Substitutions in a minibinder against a Chitinophaga DUF4142 protein

The target is a DUF4142 domain-containing protein from Chitinophaga sp.

Target sequence: MKKVTGFFALCTACILLSWTDIPFISGHQAQADRAFVMKAARGNLAEIAAGKIAASKAASPDVRDFGQMMVADHTLALKKLDSIVRKNNGAALPTEPDAKHQKKAQELEALSDKQFDAAYIDAQIKDHKETIALFEKESSGGQDPALKSYAIETLPQLRTHLMRIQAIASASGTAGQ

Starting binder sequence: SAELRVRVREELLLTVDVDASYERAQRLAYRLMRVLEGLSDERARELKAAVEAAEGDPDAQERIVEAFA

Computed backbone of the complex, before any changes:
Amino acid sequence: MKKVTGFFALCTACILLSWTDIPFISGHQAQADRAFVMKAARGNLAEIAAGKIAASKAASPDVRDFGQMMVADHTLALKKLDSIVRKNNGAALPTEPDAKHQKKAQELEALSDKQFDAAYIDAQIKDHKETIALFEKESSGGQDPALKSYAIETLPQLRTHLMRIQAIASASGTAGQ
Amino acid sequence: SAELRVRVREELLLTVDVDASYERAQRLAYRLMRVLEGLSDERARELKAAVEAAEGDPDAQERIVEAFA
């Protein structure tokens, strides 16, 4: 029984040290929040890169217009994320998509006009469903209030993107999924 | 050219203030895209220069974009 008392004394010393670190640890270093930041930043960069290709290369005017929307919306979303991270004294965000997404963009750029539209539409549907799930997870389970607010505020935009690209898919007659 | 339009659009979007009001930033971005789409290449370059010069001043940027509308 007296060994338990010594154990509590060590816990008291940890409490005294934690008062100086709590704001920096609890607000900015949650593992889930850092994973969200990196995935959201790379996702925005990937959507910007693919959107630029679609805006210039897509055969359908609706797909070109969607590509322009991806460039605009994801550029602003990336700027907002960067602003939040800078205010939290976080690490700089990546400036380019990762190698996987760069290769995907190159593969899309190599396609013919009609093959491009179909591949881009399918990729956009898949990618936005995954991104919505990522942002839903942060909105409900995140620790950083600013990142949670960012996820909550961005979700309607992401859902609008998904609805738009699904409507484009339906209008093009791609019912074979 | 379509490639020129995409580059100009991206560069102008980088000047838009997203901190004060994200909704205002989105409205400016969409309006800028609409106006830019209707311009000749020469006018697009003029719009780009004017909007970039007004970086940090959303009121001025909005007035500039409407002047080119």

Nothing here has been measured: all structures and all effects on binding are computed predictions.

With the starting binder as the parent sequence, what is the effect of phenylalanine in place of Glu37, in its second helix?

Prediction: The substitution is expected to be tolerated, leaving affinity about the same. Glu37 only grazes target Gln68, whereas the ring rests against it. Binder Tyr22 gains contact with target Glu153 but loses its hydrogen bond to the backbone of target Ala77, so gains and losses may cancel. The parent sequence stays.

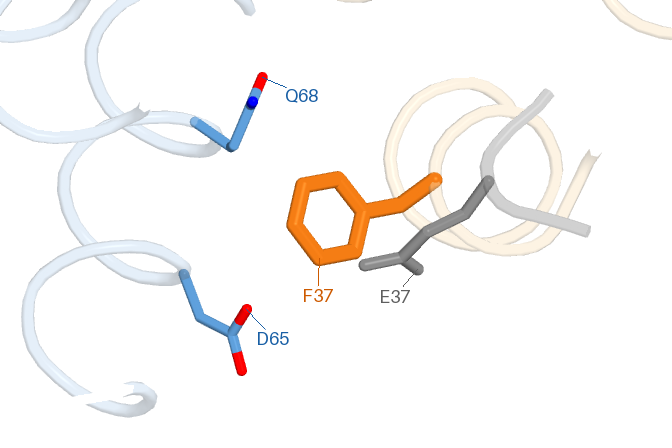
Phenylalanine (orange, the new side chain) in place of Glu37 (gray, the old), with target Asp65 and Gln68 (blue). Here and below, any dashes link polar atoms that lie close in one sampled model; the text follows the consensus of the predictions, so the two can differ.

What about methionine in place of Gln26, in the same binder helix?

Prediction: This is predicted to impair binding severely. Gln26 makes only glancing contact with target Leu76 and Gln157, yet the methionine design cannot be placed reliably on the target. The old contacts do not explain so large an effect, and Gln26 is kept.

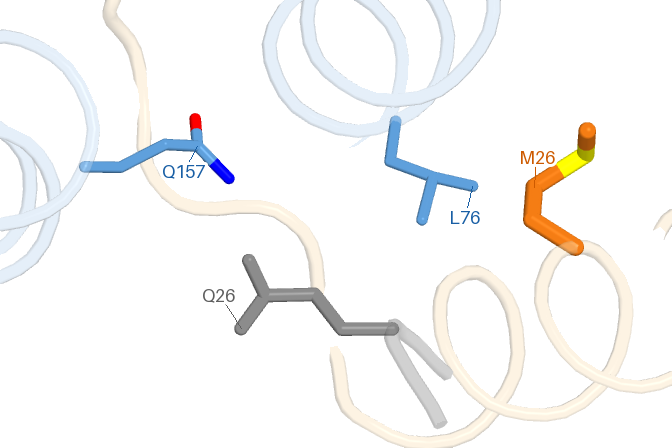
Methionine in place of Gln26, overlaid on the parent's pose, with target Leu76 and Gln157.

How does the binder fare with tryptophan in place of Asp19, in its loop?

Prediction: Tryptophan is expected to reduce affinity. Asp19 hydrogen-bonds to target Ser83, while the indole lies against target Lys80 instead. That packing seems a poor exchange for a polar contact and a negative charge near lysine, so the substitution is dropped.

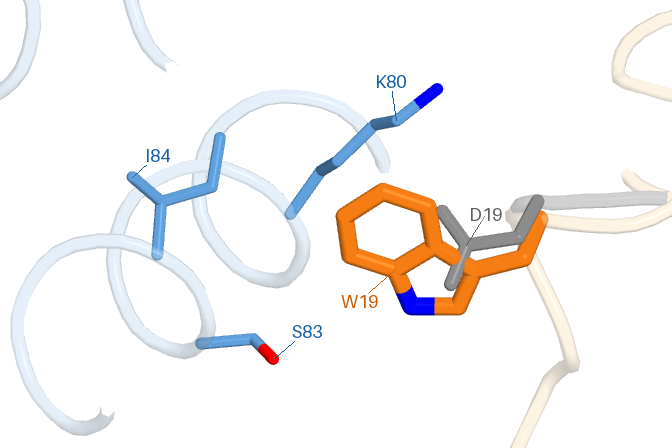
Tryptophan in place of Asp19, with the old binder overlaid on the new pose beside target Lys80, Ser83 and Ile84.

What happens with proline in place of Val16 in the binder's loop, together with asparagine in place of Glu37?

Prediction: The pair is predicted to be very damaging, and neither is kept. In the parent sequence, Val16 rests on target Leu76 and forms a backbone hydrogen bond to target Lys79, while Glu37 hardly reaches target Gln68. The new design has no well-defined binding mode. Proline may distort the loop backbone, but the two effects cannot be separated.

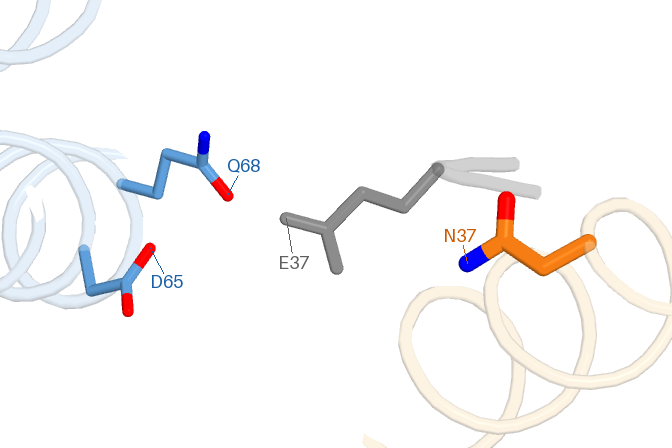
Asparagine in place of Glu37, overlaid on the parent's pose, with target Asp65 and Gln68.

What follows from isoleucine in place of Ala29, in the binder's second helix?

Prediction: It is predicted to impair binding. Isoleucine packs against target Leu76, which alanine only brushes, and binder Leu13 also gains contact with Leu76. However, binder Met33 loses its contact with target Ala72. A side chain that branches so close to the backbone may fit awkwardly between the helices. The parent sequence is unchanged.

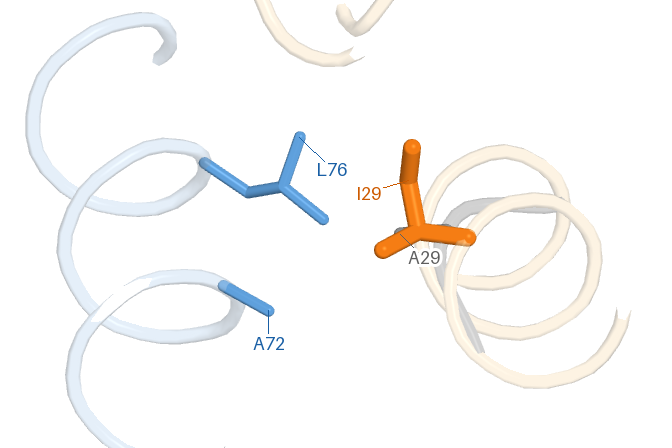
Isoleucine in place of Ala29, with target Ala72 and Leu76.

What does glutamine in place of Leu14 do in the binder's first helix?

Prediction: Glutamine is predicted to improve binding, and this design becomes the parent sequence. Both residues make the same backbone hydrogen bond to target Lys79, so the contacts do not account for the gain. One possibility is that a polar amide suits the surroundings of a charged lysine better than a hydrocarbon does.

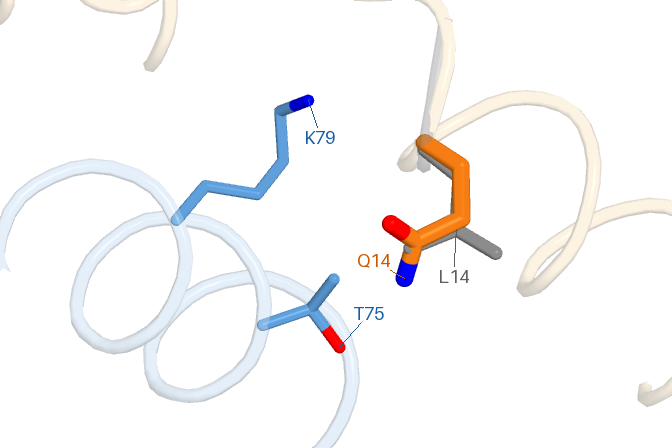
Glutamine in place of Leu14, with target Thr75 and Lys79.

How does a design fare with alanine in place of Val18 in the loop and isoleucine in place of Tyr22 in the second helix?

Prediction: Together they are expected to reduce affinity sharply. Val18 nestles among target Leu76, Lys79 and Lys80, while Tyr22 covers target Leu76 and Ala77 and hydrogen-bonds to the latter's backbone. With both replaced, no convincing complex emerges. Alanine offers less packing surface and isoleucine lacks the ring and hydroxyl, so either or both could be responsible. Neither is carried forward.

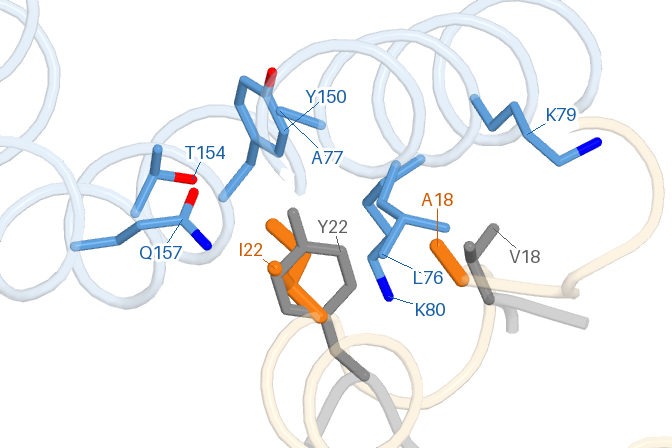
Isoleucine in place of Tyr22 and alanine in place of Val18, with target residues including Leu76, Ala77, Lys79 and Lys80.

What is the effect of isoleucine in place of Ala25, in the binder's second helix?

Prediction: The substitution is predicted to be very harmful and is discarded. Ala25 just reaches target Leu76, and with isoleucine the binder's position becomes uncertain. A light contact need not mean spare room: the small methyl group may be what lets this helix approach the target.

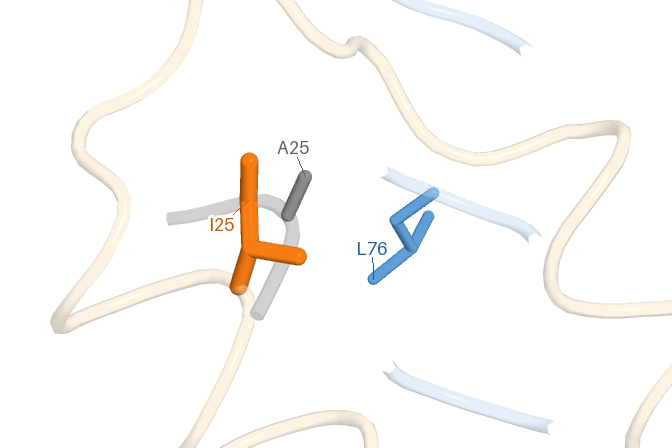
Isoleucine in place of Ala25, with target Leu76.

And what about lysine in place of the same Ala25?

Prediction: Lysine too is predicted to impair binding greatly. The faint contact with target Leu76 gives way to no dependable arrangement. Since a flexible, charged residue fares like a branched, nonpolar one, size is the likeliest shared problem. Ala25 stays.

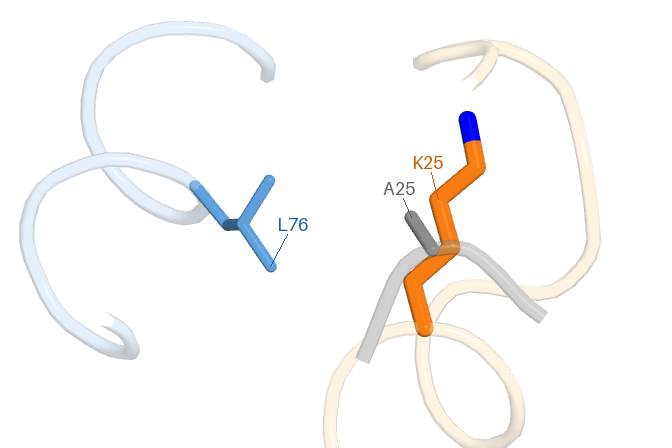
Lysine in place of Ala25, with target Leu76.

What happens with glutamine in place of Val16, in the binder's loop?

Prediction: This is expected to reduce affinity greatly, so valine is retained. Val16 lies against target Leu76, whereas the glutamine design settles into no clear position. A longer, polar side chain is probably a poor partner for that leucine.

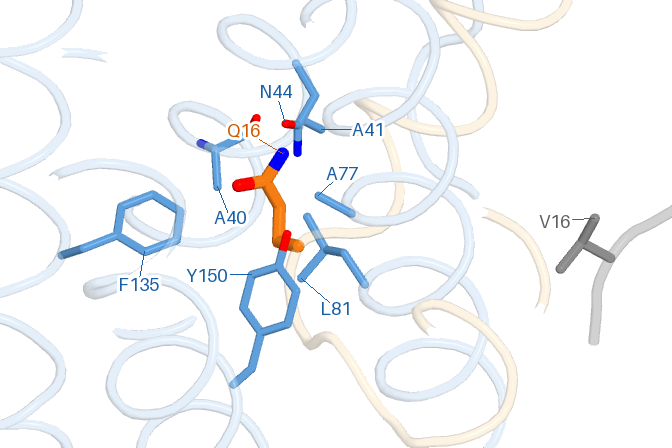
Glutamine in place of Val16, overlaid on the parent's pose, with target residues including Ala77, Leu81 and Tyr150.

What does aspartate in place of Leu13 do in the binder's first helix?

Prediction: Aspartate is predicted to be severely damaging and is not adopted. Leu13 sits on target Val71, Ala72 and Thr75, and the new design yields no trustworthy complex. Burying a carboxylate on this largely nonpolar patch would probably strip away its water without supplying a compensating charge.

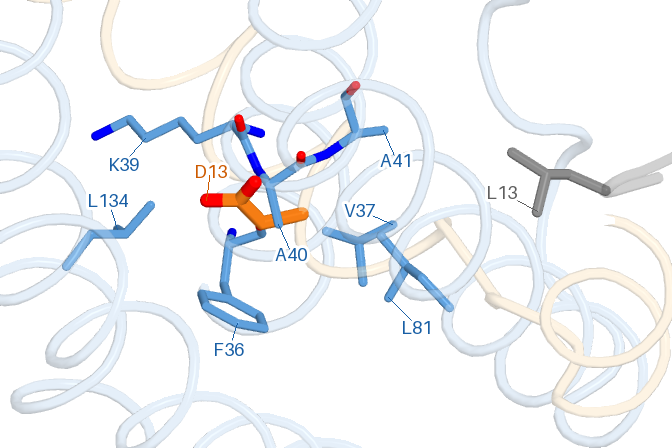
Aspartate in place of Leu13, overlaid on the parent's pose, with target residues including Phe36, Val37 and Lys39.

And how does alanine in place of Leu13 compare with the parent sequence?

Prediction: Alanine is expected to enhance affinity, and this design becomes the parent sequence. Of leucine's target partners it keeps only Thr75, but the rest of the first helix engages: binder Ala2 meets target Ser56, binder Val6 meets target Val71, and binder Arg9 hydrogen-bonds to target Gln68. Lost are the salt bridge from binder Asp19 to target Lys80 and the hydrogen bonds from binder Tyr22 and Tyr30 to the target's Ala77 backbone and Asp73, respectively. The smaller residue may let the helix settle closer, outweighing those losses.

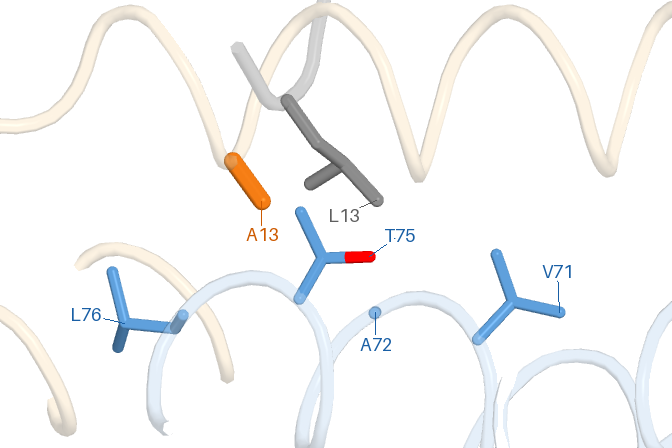
Alanine in place of Leu13, with target Val71, Ala72, Thr75 and Leu76.

What is the effect of proline in place of Val18, in the binder's loop?

Prediction: It is predicted to be very harmful, and the parent sequence stands. Val18 contacts target Leu76, Lys79 and Lys80, with a backbone hydrogen bond to Lys80, while the proline design has no reliable placement. Proline restricts the backbone, which may hinder docking in this particular sequence.

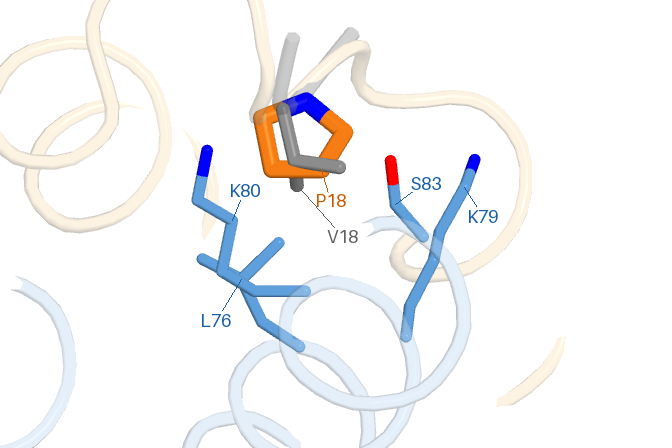
Proline in place of Val18, with target Leu76, Lys79, Lys80 and Ser83.

What if proline in place of Val18 comes with leucine in place of Ala29, in the binder's second helix?

Prediction: The pair is predicted to improve binding greatly, and both enter the parent sequence. Pro18 keeps valine's contacts, including the backbone hydrogen bond to target Lys80. Where Ala29 scarcely meets target Leu76, Leu29 spans target Ala72 and Leu76. Binder Ala13 also gains contact with target Ala72, and binder Met33 with target Gln68.

Only Leu29 separates this design from the preceding one, so it accounts for the turnaround when proline is present. Leucine branches farther from the backbone than isoleucine, which may let it fill this space more comfortably. Whether proline adds anything is unknown, because no design carries Leu29 without it.

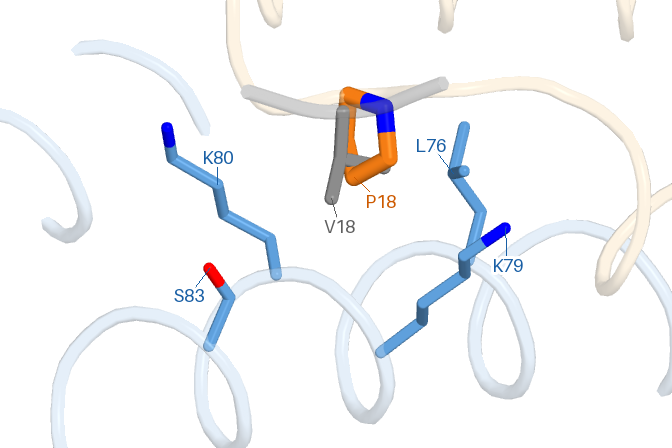
Proline in place of Val18 in the paired design, with target Leu76, Lys79, Lys80 and Ser83.

How does the binder's loop respond to isoleucine in place of Val16 and glutamine in place of Asp19?

Prediction: These are predicted to be harmless, with no clear gain. Ile16 preserves valine's packing on target Leu76 and its backbone hydrogen bond to target Lys79. Gln19 trades the hydrogen bond to target Ser83 for a backbone hydrogen bond to target Lys80 and packing against target Ser83 and Lys87. The exchange appears roughly even, and neither substitution is kept.

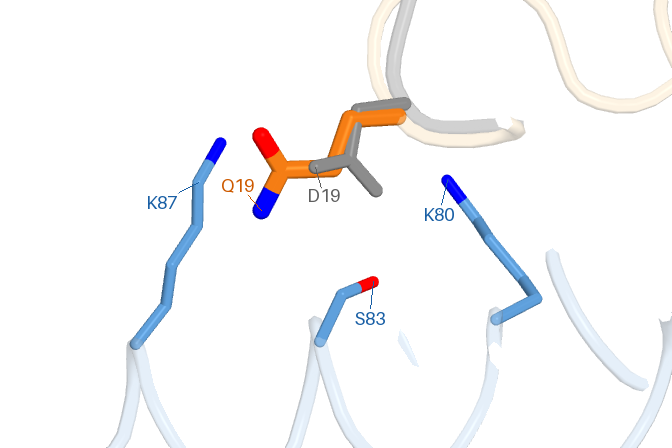
Glutamine in place of Asp19, with target Lys80, Ser83 and Lys87.

What happens with leucine in place of Gln14, restoring the starting residue in the binder's first helix?

Prediction: The reversal is expected to reduce affinity sharply, so Gln14 remains. Either residue touches target Thr75 and makes the backbone hydrogen bond to target Lys79. With leucine, however, binder Ala2 parts from target Ser56 and binder Met33 from target Gln68. The local contacts offer no explanation, but these distant losses suggest a shift in how the binder sits.

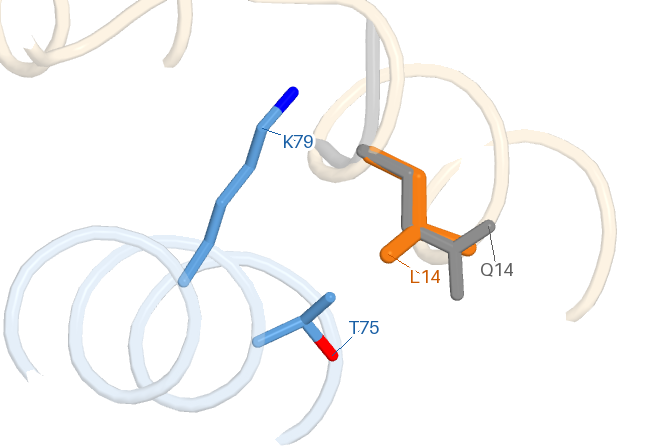
Leucine in place of Gln14, with target Thr75 and Lys79.

The best design overall carries Ala13, Gln14, Pro18 and Leu29. It is predicted to bind far better than the starting binder, and its interface is modelled with confidence.

Final binder sequence: SAELRVRVREELAQTVDPDASYERAQRLLYRLMRVLEGLSDERARELKAAVEAAEGDPDAQERIVEAFA

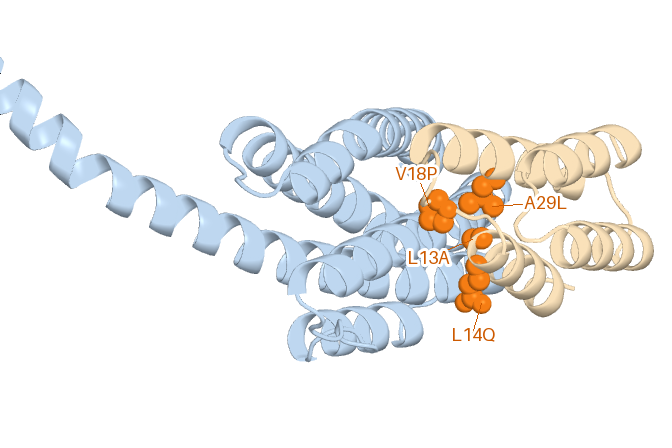
The whole final complex, with the target pale blue, the binder pale orange and side chains that differ from the start as orange spheres.

The predictions favor a binder that surrounds target Leu76 and neighboring Ala72 with well-fitted, largely nonpolar side chains. On the binder, that means valine or isoleucine at 16, Tyr22, a small alanine at 25, leucine at 29 and Met33, with proline at 18 supported only alongside Leu29. In the first helix they favor alanine at 13 and glutamine at 14, with binder Arg9 hydrogen-bonding to target Gln68 and binder Glu10 forming a salt bridge with target Lys52. Backbone hydrogen bonds from binder positions 14, 16 and 18 hold target Lys79 and Lys80, while the binder's polar Asp19 and Gln26 reach target Ser83 and the backbone of target Glu153, respectively.

In the binder, the predictions disfavor aspartate at 13, leucine at 14, glutamine at 16, tryptophan at 19, bulk at 25, methionine at 26 and isoleucine at 29. Proline at 16, alanine at 18 and isoleucine at 22 are also suspect, though each appears only alongside another substitution.